Student: The site on the phosphocarrier protein HPr from Turicimonas muris sets oily side chains beside polar and charged ones. How can a binder cover the first kind without stranding the second?

The target sequence is MKTIKVTVLNKLGLHARPATKLTQKANEFLSSLKITNGRREVNGKSIMGVMLMAASRGTELTLIGDGTDEDEMLSELKQMFEDKFGEAQ

The starting minibinder, 94 residues long, is HLTRAERRRILLRRARELRREARRLEREGISRSEIFDSADSVLLVASYLADEPEARVLEELPDEIVRVYRESDDYEEFVEAVENAADVVKRLFQ

The predicted pose of the binder on its target:
């Protein structure tokens, strides 16, 4: 089990489009993914689960990966947050 | 091993099942969270198969379901949002 911290950098936050991209990427890996803001924990492999956090720009999240490929999964997800899920803003 | 056509056929079957389950689960007192998870699975598969025009329509469906799930305890309103999503998926991929 491994945890990393990420920050939502894109202007619109974790709306349906980035939630879909995040979920699609996470589902390429065998490891489980949970995401928490400290108050709510959601299944990171669920589009609508991720959206339930309503994470806006500037929100710090903890990603919790657990499985044989957890390092690779978390590394790729961290990059997606840093790249703003491909959004210009 | 599954082809795009096989995934599409499975998606359509799952969308039809979701529509029936949402209405039956309401009557049988099964939780909204179980229906929510089933709907999420259908929308995720649809998101892999959609091309651009259909992808825009599909992207709106999670927003609607999440809004109703968060803002309303009205089970009928939630079931209607899920049924609408299932119907849209069926229409787009038939």
């Amino acid at each position: 089990m491994k945890t990393i911290k990420v920050t939502v950098l894109n202007k619109l936050g974790l709306h349906a489009r980035p939630a879909t991209k995040l979920t699609q990427k996470a589902n390429e890996f065998l490891s489980s993914l949970k995401i928490t803001n400290g108050r709510r924990e959601v299944n990171g492999k669920s589009i609508m689960g991720v959206m339930l956090m309503a994470a806006s720009r500037g929100t710090e999240l903890t990603l919790i990966g657990d499985g044989t490929d957890e390092d690779e999964m978390l590394s790729e997800l961290k990059q997606m947050f840093e790249d703003k899920f491909g959004e210009a803003q | 091993h599954l082809t795009r056509a096989e995934r599409r056929r499975i998606l359509l079957r799952r969308a039809r099942e979701l529509r029936r389950e949402a209405r039956r689960l309401e009557r049988e007192g099964i939780s909204r969270s179980e229906i929510f998870d089933s709907a999420d699975s259908v929308l995720l598969v649809a998101s892999y198969l959609a091309d651009e025009p259909e992808a825009r329509v599909l992207e709106e469906l999670p927003d609607e379901i999440v809004r109703v799930y968060r803002e309303s305890d009205d089970y009928e309103e939630f079931v209607e949002a899920v049924e609408n999503a299932a119907d849209v998926v069926k229409r787009l991929f038939q």

Tutor: We can compare each variant with the incumbent, the best design so far. All structures and changes in binding here are computed, not measured.

Student: How would binding shift if the binder took on Asp40Ser + Ser47Ala?

Tutor: It would probably weaken greatly. On binder helix 2, Asp40 hydrogen-bonds to HPr's Ser46 and the backbone of Ile47 and Met48. Serine keeps those bonds but covers less surface, while Ala47 gives up the hydrogen bonds to HPr's Gln24. Either loss could matter.

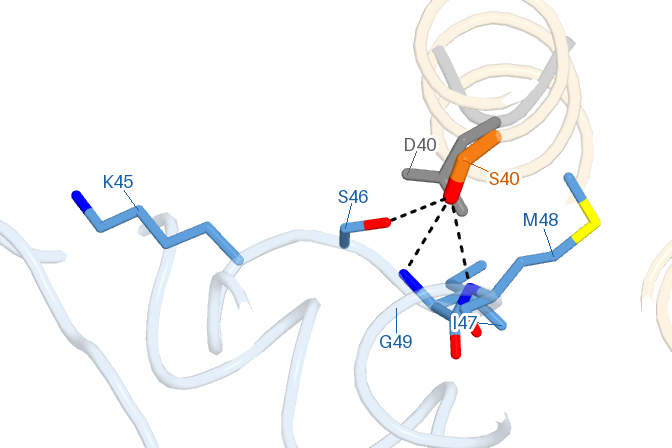
Asp40Ser beside HPr's Ser46, Ile47 and Met48, with the old side chain gray, the new one orange and target residues blue. These views use one predicted model apiece and draw its polar contacts as dashes; the text goes by what most predictions agree on, which may be fewer bonds.

Student: Should Val66Ser + Arg70Ser be considered a downgrade?

Tutor: Yes, a large predicted downgrade, with no reliable bound arrangement. From helix 3, Val66 covers HPr's Met48 and Met51, and Arg70 lies against its Leu52. Small, polar serines presumably leave that oily patch exposed.

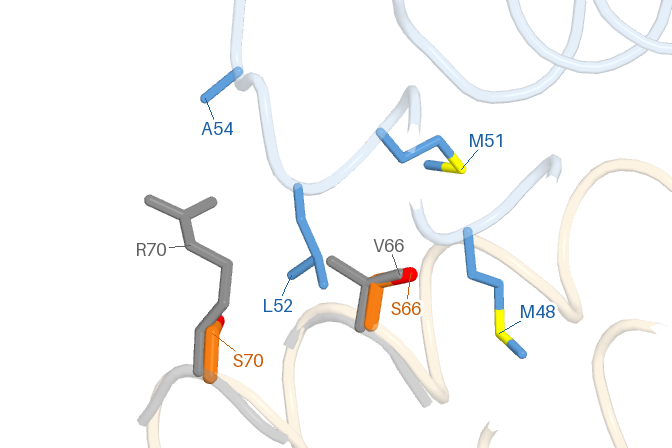
Val66Ser + Arg70Ser near HPr's Met48, Met51 and Leu52.

Student: Is Phe36Gln + Asp40Glu a poorer binder than the incumbent?

Tutor: Yes, a far poorer one by prediction, and its placement is uncertain. Glutamine replaces a ring resting on HPr's Met48 and Leu52. Glutamate keeps Asp40's charge, but its extra carbon may carry the carboxylate past its hydrogen-bond partners.

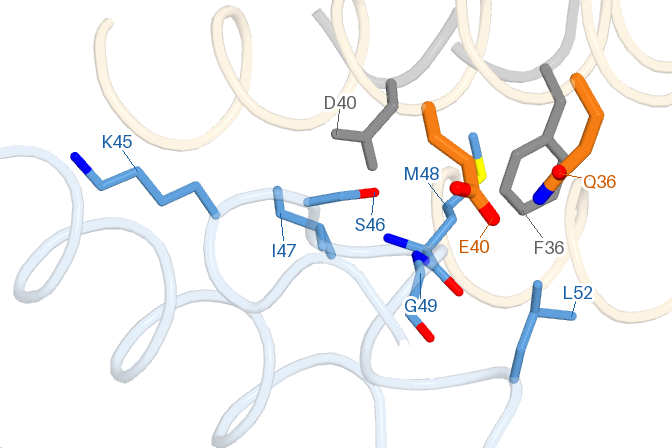
Phe36Gln + Asp40Glu laid onto the earlier pose, near HPr's Ser46, Met48 and Leu52.

Student: Would Leu44Phe + Tyr69Trp leave it binding any differently?

Tutor: Yes, much more weakly in the model, which finds no convincing complex. Leu44 fits against HPr's Thr23 and Ile47, and Tyr69 against its Leu52. Both replacements are hydrophobic but bulkier, so crowding is a plausible cause.

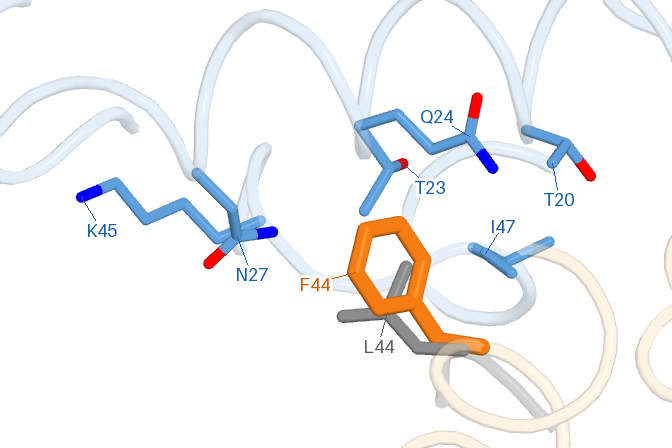
Leu44Phe laid onto the earlier pose, near HPr's Thr23 and Ile47.

Student: Does Leu44Met + Tyr48Ile leave affinity intact?

Tutor: No, predicted affinity drops. Methionine retains leucine's partners, HPr's Thr23 and Ile47. But Tyr48 lies against HPr's Gln24 and hydrogen-bonds to its backbone, whereas isoleucine, shorter and without a hydroxyl, only grazes it. That seems the likelier cost.

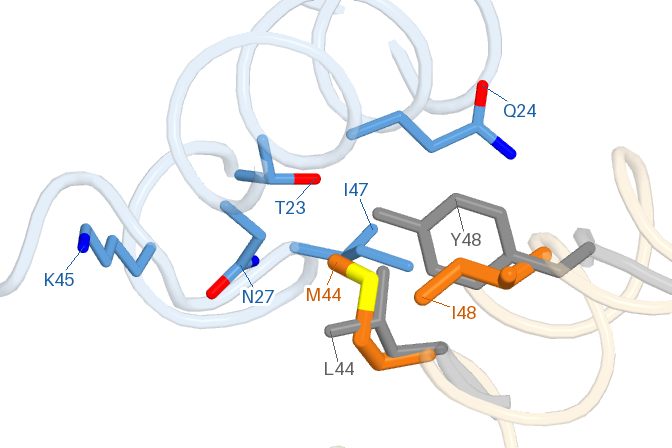
Leu44Met + Tyr48Ile near HPr's Thr23, Gln24 and Ile47.

Student: How would binding respond to Asp63Val + Arg70Lys?

Tutor: It would probably strengthen, so this becomes the incumbent. Lysine preserves arginine's contact with HPr's Leu52. Valine only brushes HPr's Ala16 and Met51, though Asp63 rests against that methionine. Removing a charge beside an oily surface may help, but the contacts don't explain the gain.

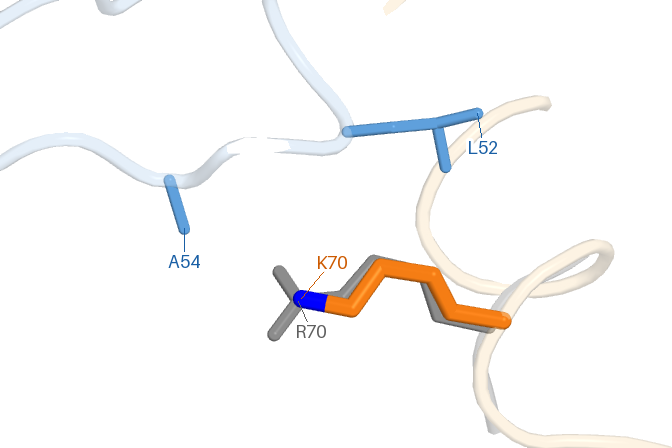
Arg70Lys beside HPr's Leu52 and Ala54.

Student: Is Glu26Ile + Ala55Met a downgrade from that?

Tutor: No, a predicted upgrade, and both carry forward. Position 26, on helix 1, has no lasting target contact either way. Met55 just reaches HPr's Arg17 and Thr20, where alanine has no steady partner. Meanwhile, the binder's Glu52 gains a salt bridge to Arg17, and its Arg56 no longer sits close to that like charge. The benefit may be indirect and electrostatic.

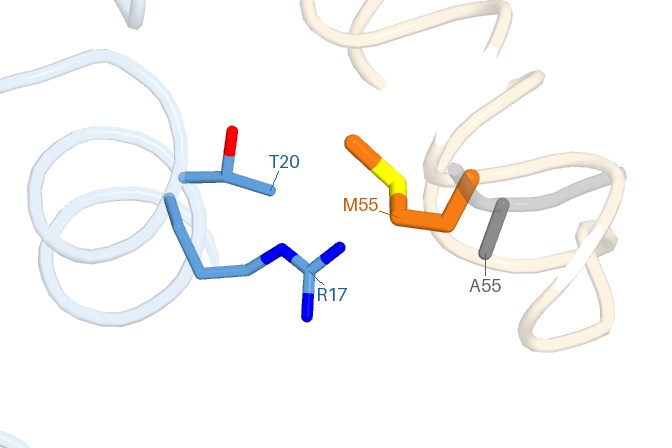
Ala55Met near HPr's Arg17 and Thr20.

Student: Does Leu44Tyr + Glu59Asp make a poorer binder?

Tutor: Yes, it is expected to be poorer. Tyr44 extends leucine's reach to HPr's Gln24 and Asn27, but the binder's Tyr48 loses its hold on Gln24. Asp59 gives up Glu59's salt bridge to HPr's Arg17, presumably because the same charge on a shorter arm falls short.

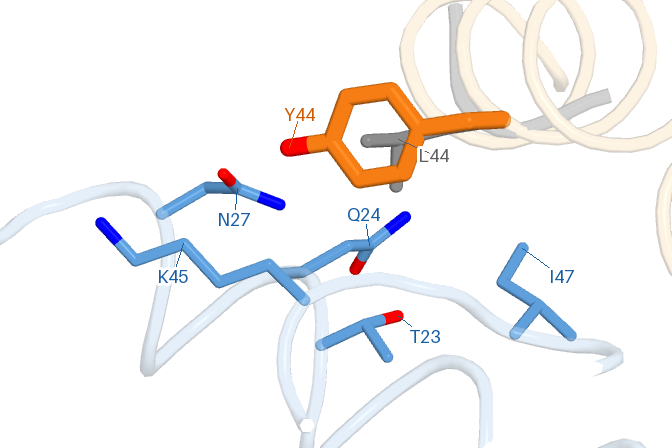
Leu44Tyr near HPr's Thr23, Gln24, Asn27 and Ile47.

Student: Would Pro62Trp + Val66Trp change how it binds?

Tutor: Yes, predicted binding is far weaker, with no dependable docking. Pro62 and Val66 both sit against HPr's Met48, with Met51 and Leu52 alongside. Two large, rigid rings a helical turn apart probably cannot fit there.

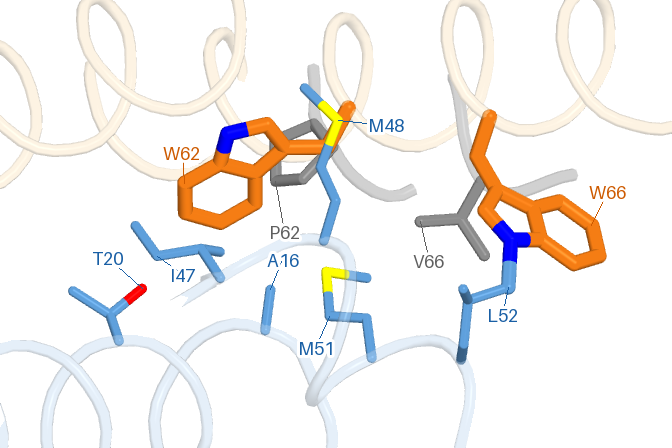
Pro62Trp + Val66Trp near HPr's Met48, Met51 and Leu52.

Student: Does affinity hold with Phe36Ile + Leu44Tyr?

Tutor: No, computed affinity falls sharply. Ile36 keeps HPr's Met48 but loses Leu52. Tyr44 leaves HPr's Thr23 and Ile47 for Gln24 and Asn27, and the binder's Ser47 and Tyr48 each lose a hydrogen bond to Gln24. Helix 2 appears to sit less snugly.

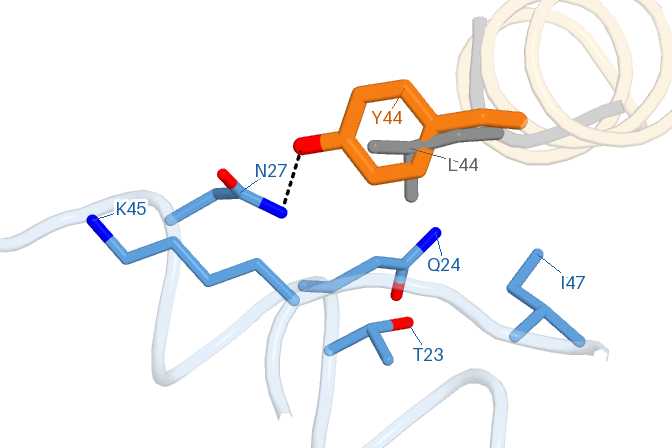
Leu44Tyr beside HPr's Thr23, Gln24, Asn27 and Ile47.

Student: What would Met55Tyr + Arg56Lys do to binding?

Tutor: It would likely weaken it greatly. Tyr55 loses methionine's light touch on the target, Lys56 brings positive charge close to HPr's Arg17, and the binder's Glu52 loses its bridge there. New contacts from the binder's N-terminal end to HPr's Glu28, Glu72 and Glu76 suggest a shifted pose.

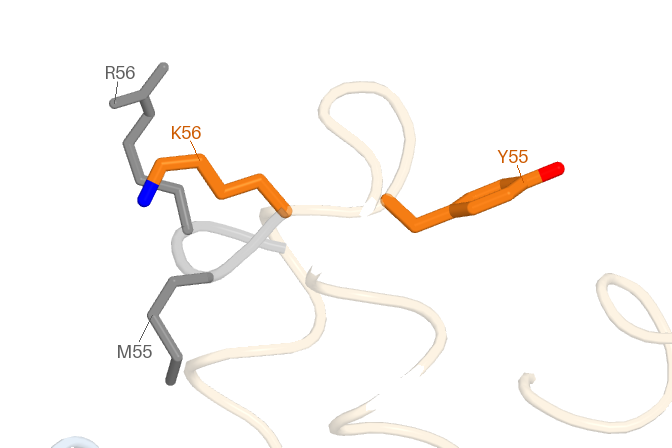
Met55Tyr + Arg56Lys, with the old binder laid onto the new pose and no target residue close enough to draw.

Student: Should Leu43Met + Leu44Glu count as a downgrade?

Tutor: Yes, a predicted downgrade. Met43 still touches HPr's Met48, but Glu44 trades contact with HPr's Thr23 and Ile47 for a hydrogen bond to Asn27. The binder's Glu52 also loses its salt bridge. An exposed hydrogen bond competes with water and may not repay lost hydrophobic burial.

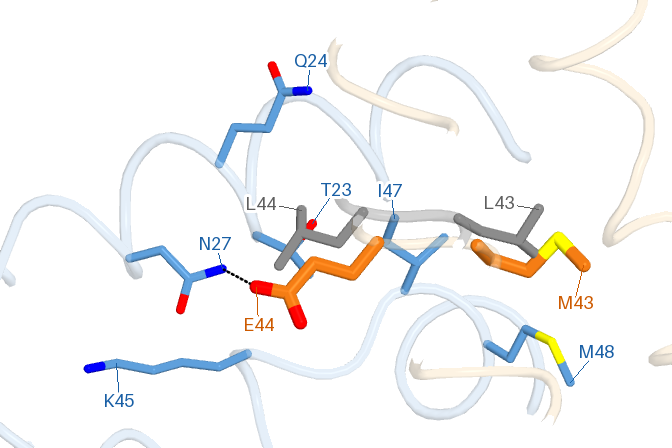
Leu43Met + Leu44Glu near HPr's Thr23, Asn27, Ile47 and Met48.

Student: Is Asp40Pro + Glu59Lys poorer than the incumbent?

Tutor: Yes, far poorer in the prediction, with no trustworthy placement. Proline cannot make Asp40's side-chain hydrogen bonds and may distort helix 2. Lysine puts a positive charge where Glu59 pairs with HPr's Arg17. Either could be enough.

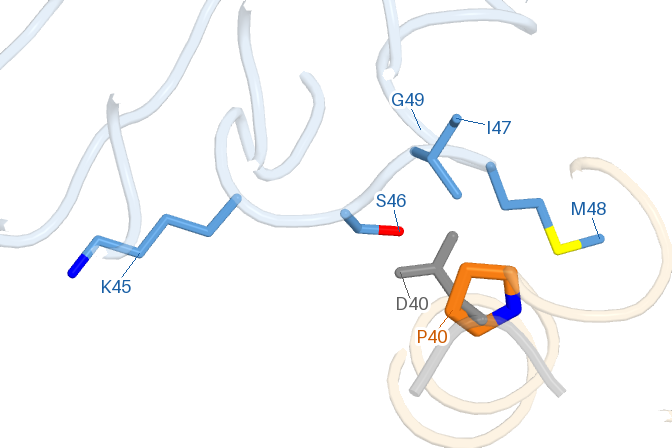
Asp40Pro near HPr's Ser46, Ile47 and Met48.

Student: Would Glu59Thr + Tyr69Leu bind any differently?

Tutor: Yes, more weakly, according to the model. Leu69 keeps tyrosine's contact with HPr's Leu52, but short, neutral Thr59 has no steady partner. The missing bridge to HPr's Arg17 is the natural suspect, as it also is with Asp59.

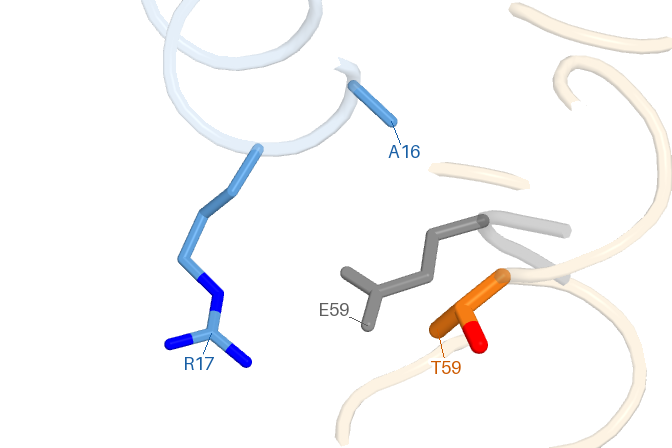
Glu59Thr near HPr's Ala16 and Arg17.

Student: Does Leu43Pro + Tyr69His preserve affinity?

Tutor: No, expected affinity drops steeply. Both positions keep their partners, HPr's Met48 and Leu52 respectively, yet the binder's Asp40, Leu44 and Tyr48 all lose contacts. That pattern suggests proline disturbs helix 2, though the more polar histidine may contribute.

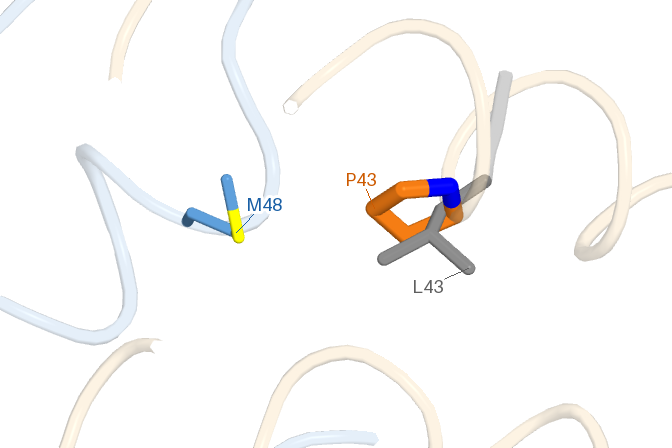
Leu43Pro beside HPr's Met48.

Student: How would binding shift with Ala39Met + Tyr48Asn?

Tutor: It would likely weaken. Met39 settles against HPr's Met48, which alanine scarcely reaches. Asn48 hydrogen-bonds to HPr's Gln24, but tyrosine's packing and bond to the backbone are gone. Perhaps a small amide cannot replace the ring's broad surface.

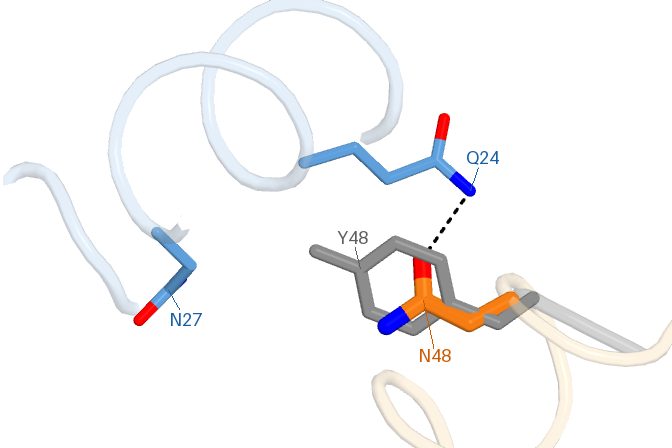
Tyr48Asn near HPr's Gln24 and Asn27.

Student: Is Tyr48Gln + Glu52Tyr a step down?

Tutor: Yes, a large one by prediction. Gln48 only skims HPr's Gln24 and Asn27, and Tyr52 forfeits the salt bridge to HPr's Arg17 without finding another partner. Two separate polar attachments loosen together, and their costs can't be separated.

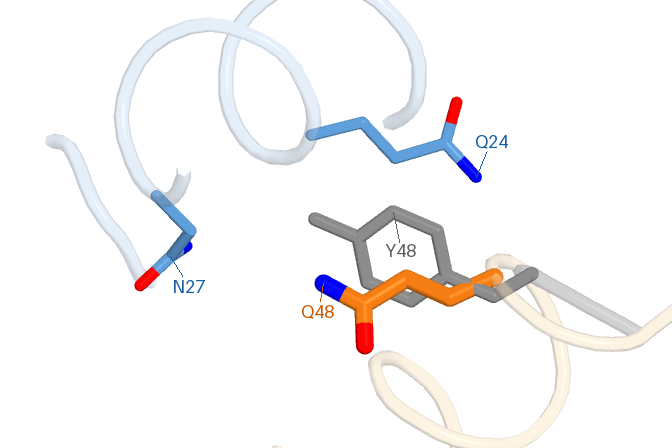
Tyr48Gln near HPr's Gln24 and Asn27.

Student: Is Val45Arg + Pro62Met a poorer binder?

Tutor: No, it is predicted to be better, and both substitutions are kept. Position 45 has no steady target contact before or after. Met62 retains proline's contacts with HPr's Met48 and Met51 and adds Ile47. The binder's Met55 also settles onto HPr's Thr20, and Glu59 onto Ala16, though Asp40 loses some contact with Ile47. Flexible methionine may fill space that rigid tryptophan cannot, but Arg45 could help indirectly.

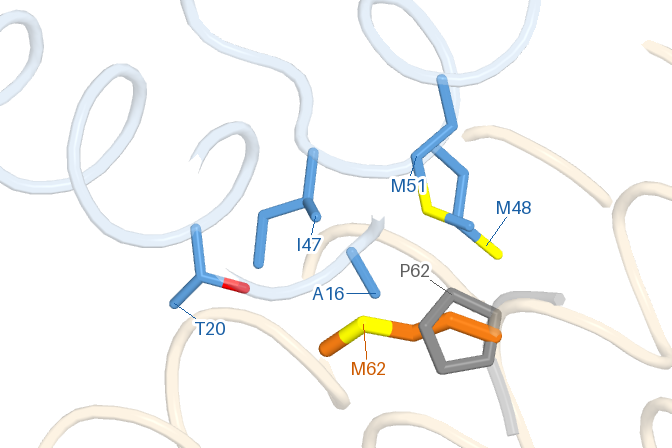
Pro62Met near HPr's Ile47, Met48 and Met51.

Student: Which design comes out best overall?

Tutor: That last one, carrying Glu26Ile + Val45Arg + Ala55Met + Pro62Met + Asp63Val + Arg70Lys. It is predicted to bind far better than the start, with a confidently modelled interface.

Its sequence is HLTRAERRRILLRRARELRREARRLIREGISRSEIFDSADSVLLRASYLADEPEMRVLEELMVEIVRVYKESDDYEEFVEAVENAADVVKRLFQ

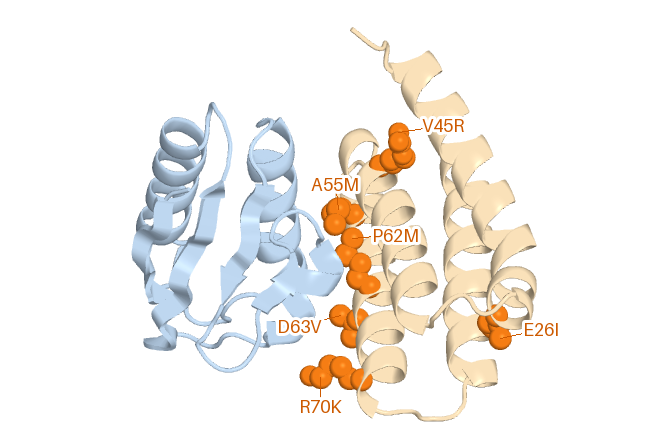
The final complex, with the target pale blue, the binder pale orange and side chains that differ from the start as orange spheres.

Student: So what does this target want from a binder?

Tutor: Substitutions come in pairs, so single-position preferences are inferences. The predictions favor a fitted hydrophobic cover over HPr's Ile47, Met48, Met51 and Leu52, supplied by the binder's Phe36, Leu43, Leu44, Met62, Ile65, Val66 and Tyr69, plus the chain of Lys70.

Around that cover, they favor Asp40 bonding to HPr's Ser46 and neighboring backbone, and Ser47 and Tyr48 against HPr's Gln24. HPr's Arg17 seems best met by glutamates at binder positions 52 and 59, with Met55 on the nearby Thr20.

They disfavor prolines within helix 2, bulky rings at binder positions 44, 62 and 66, polar replacements over the oily patch, and positive charge facing HPr's Arg17.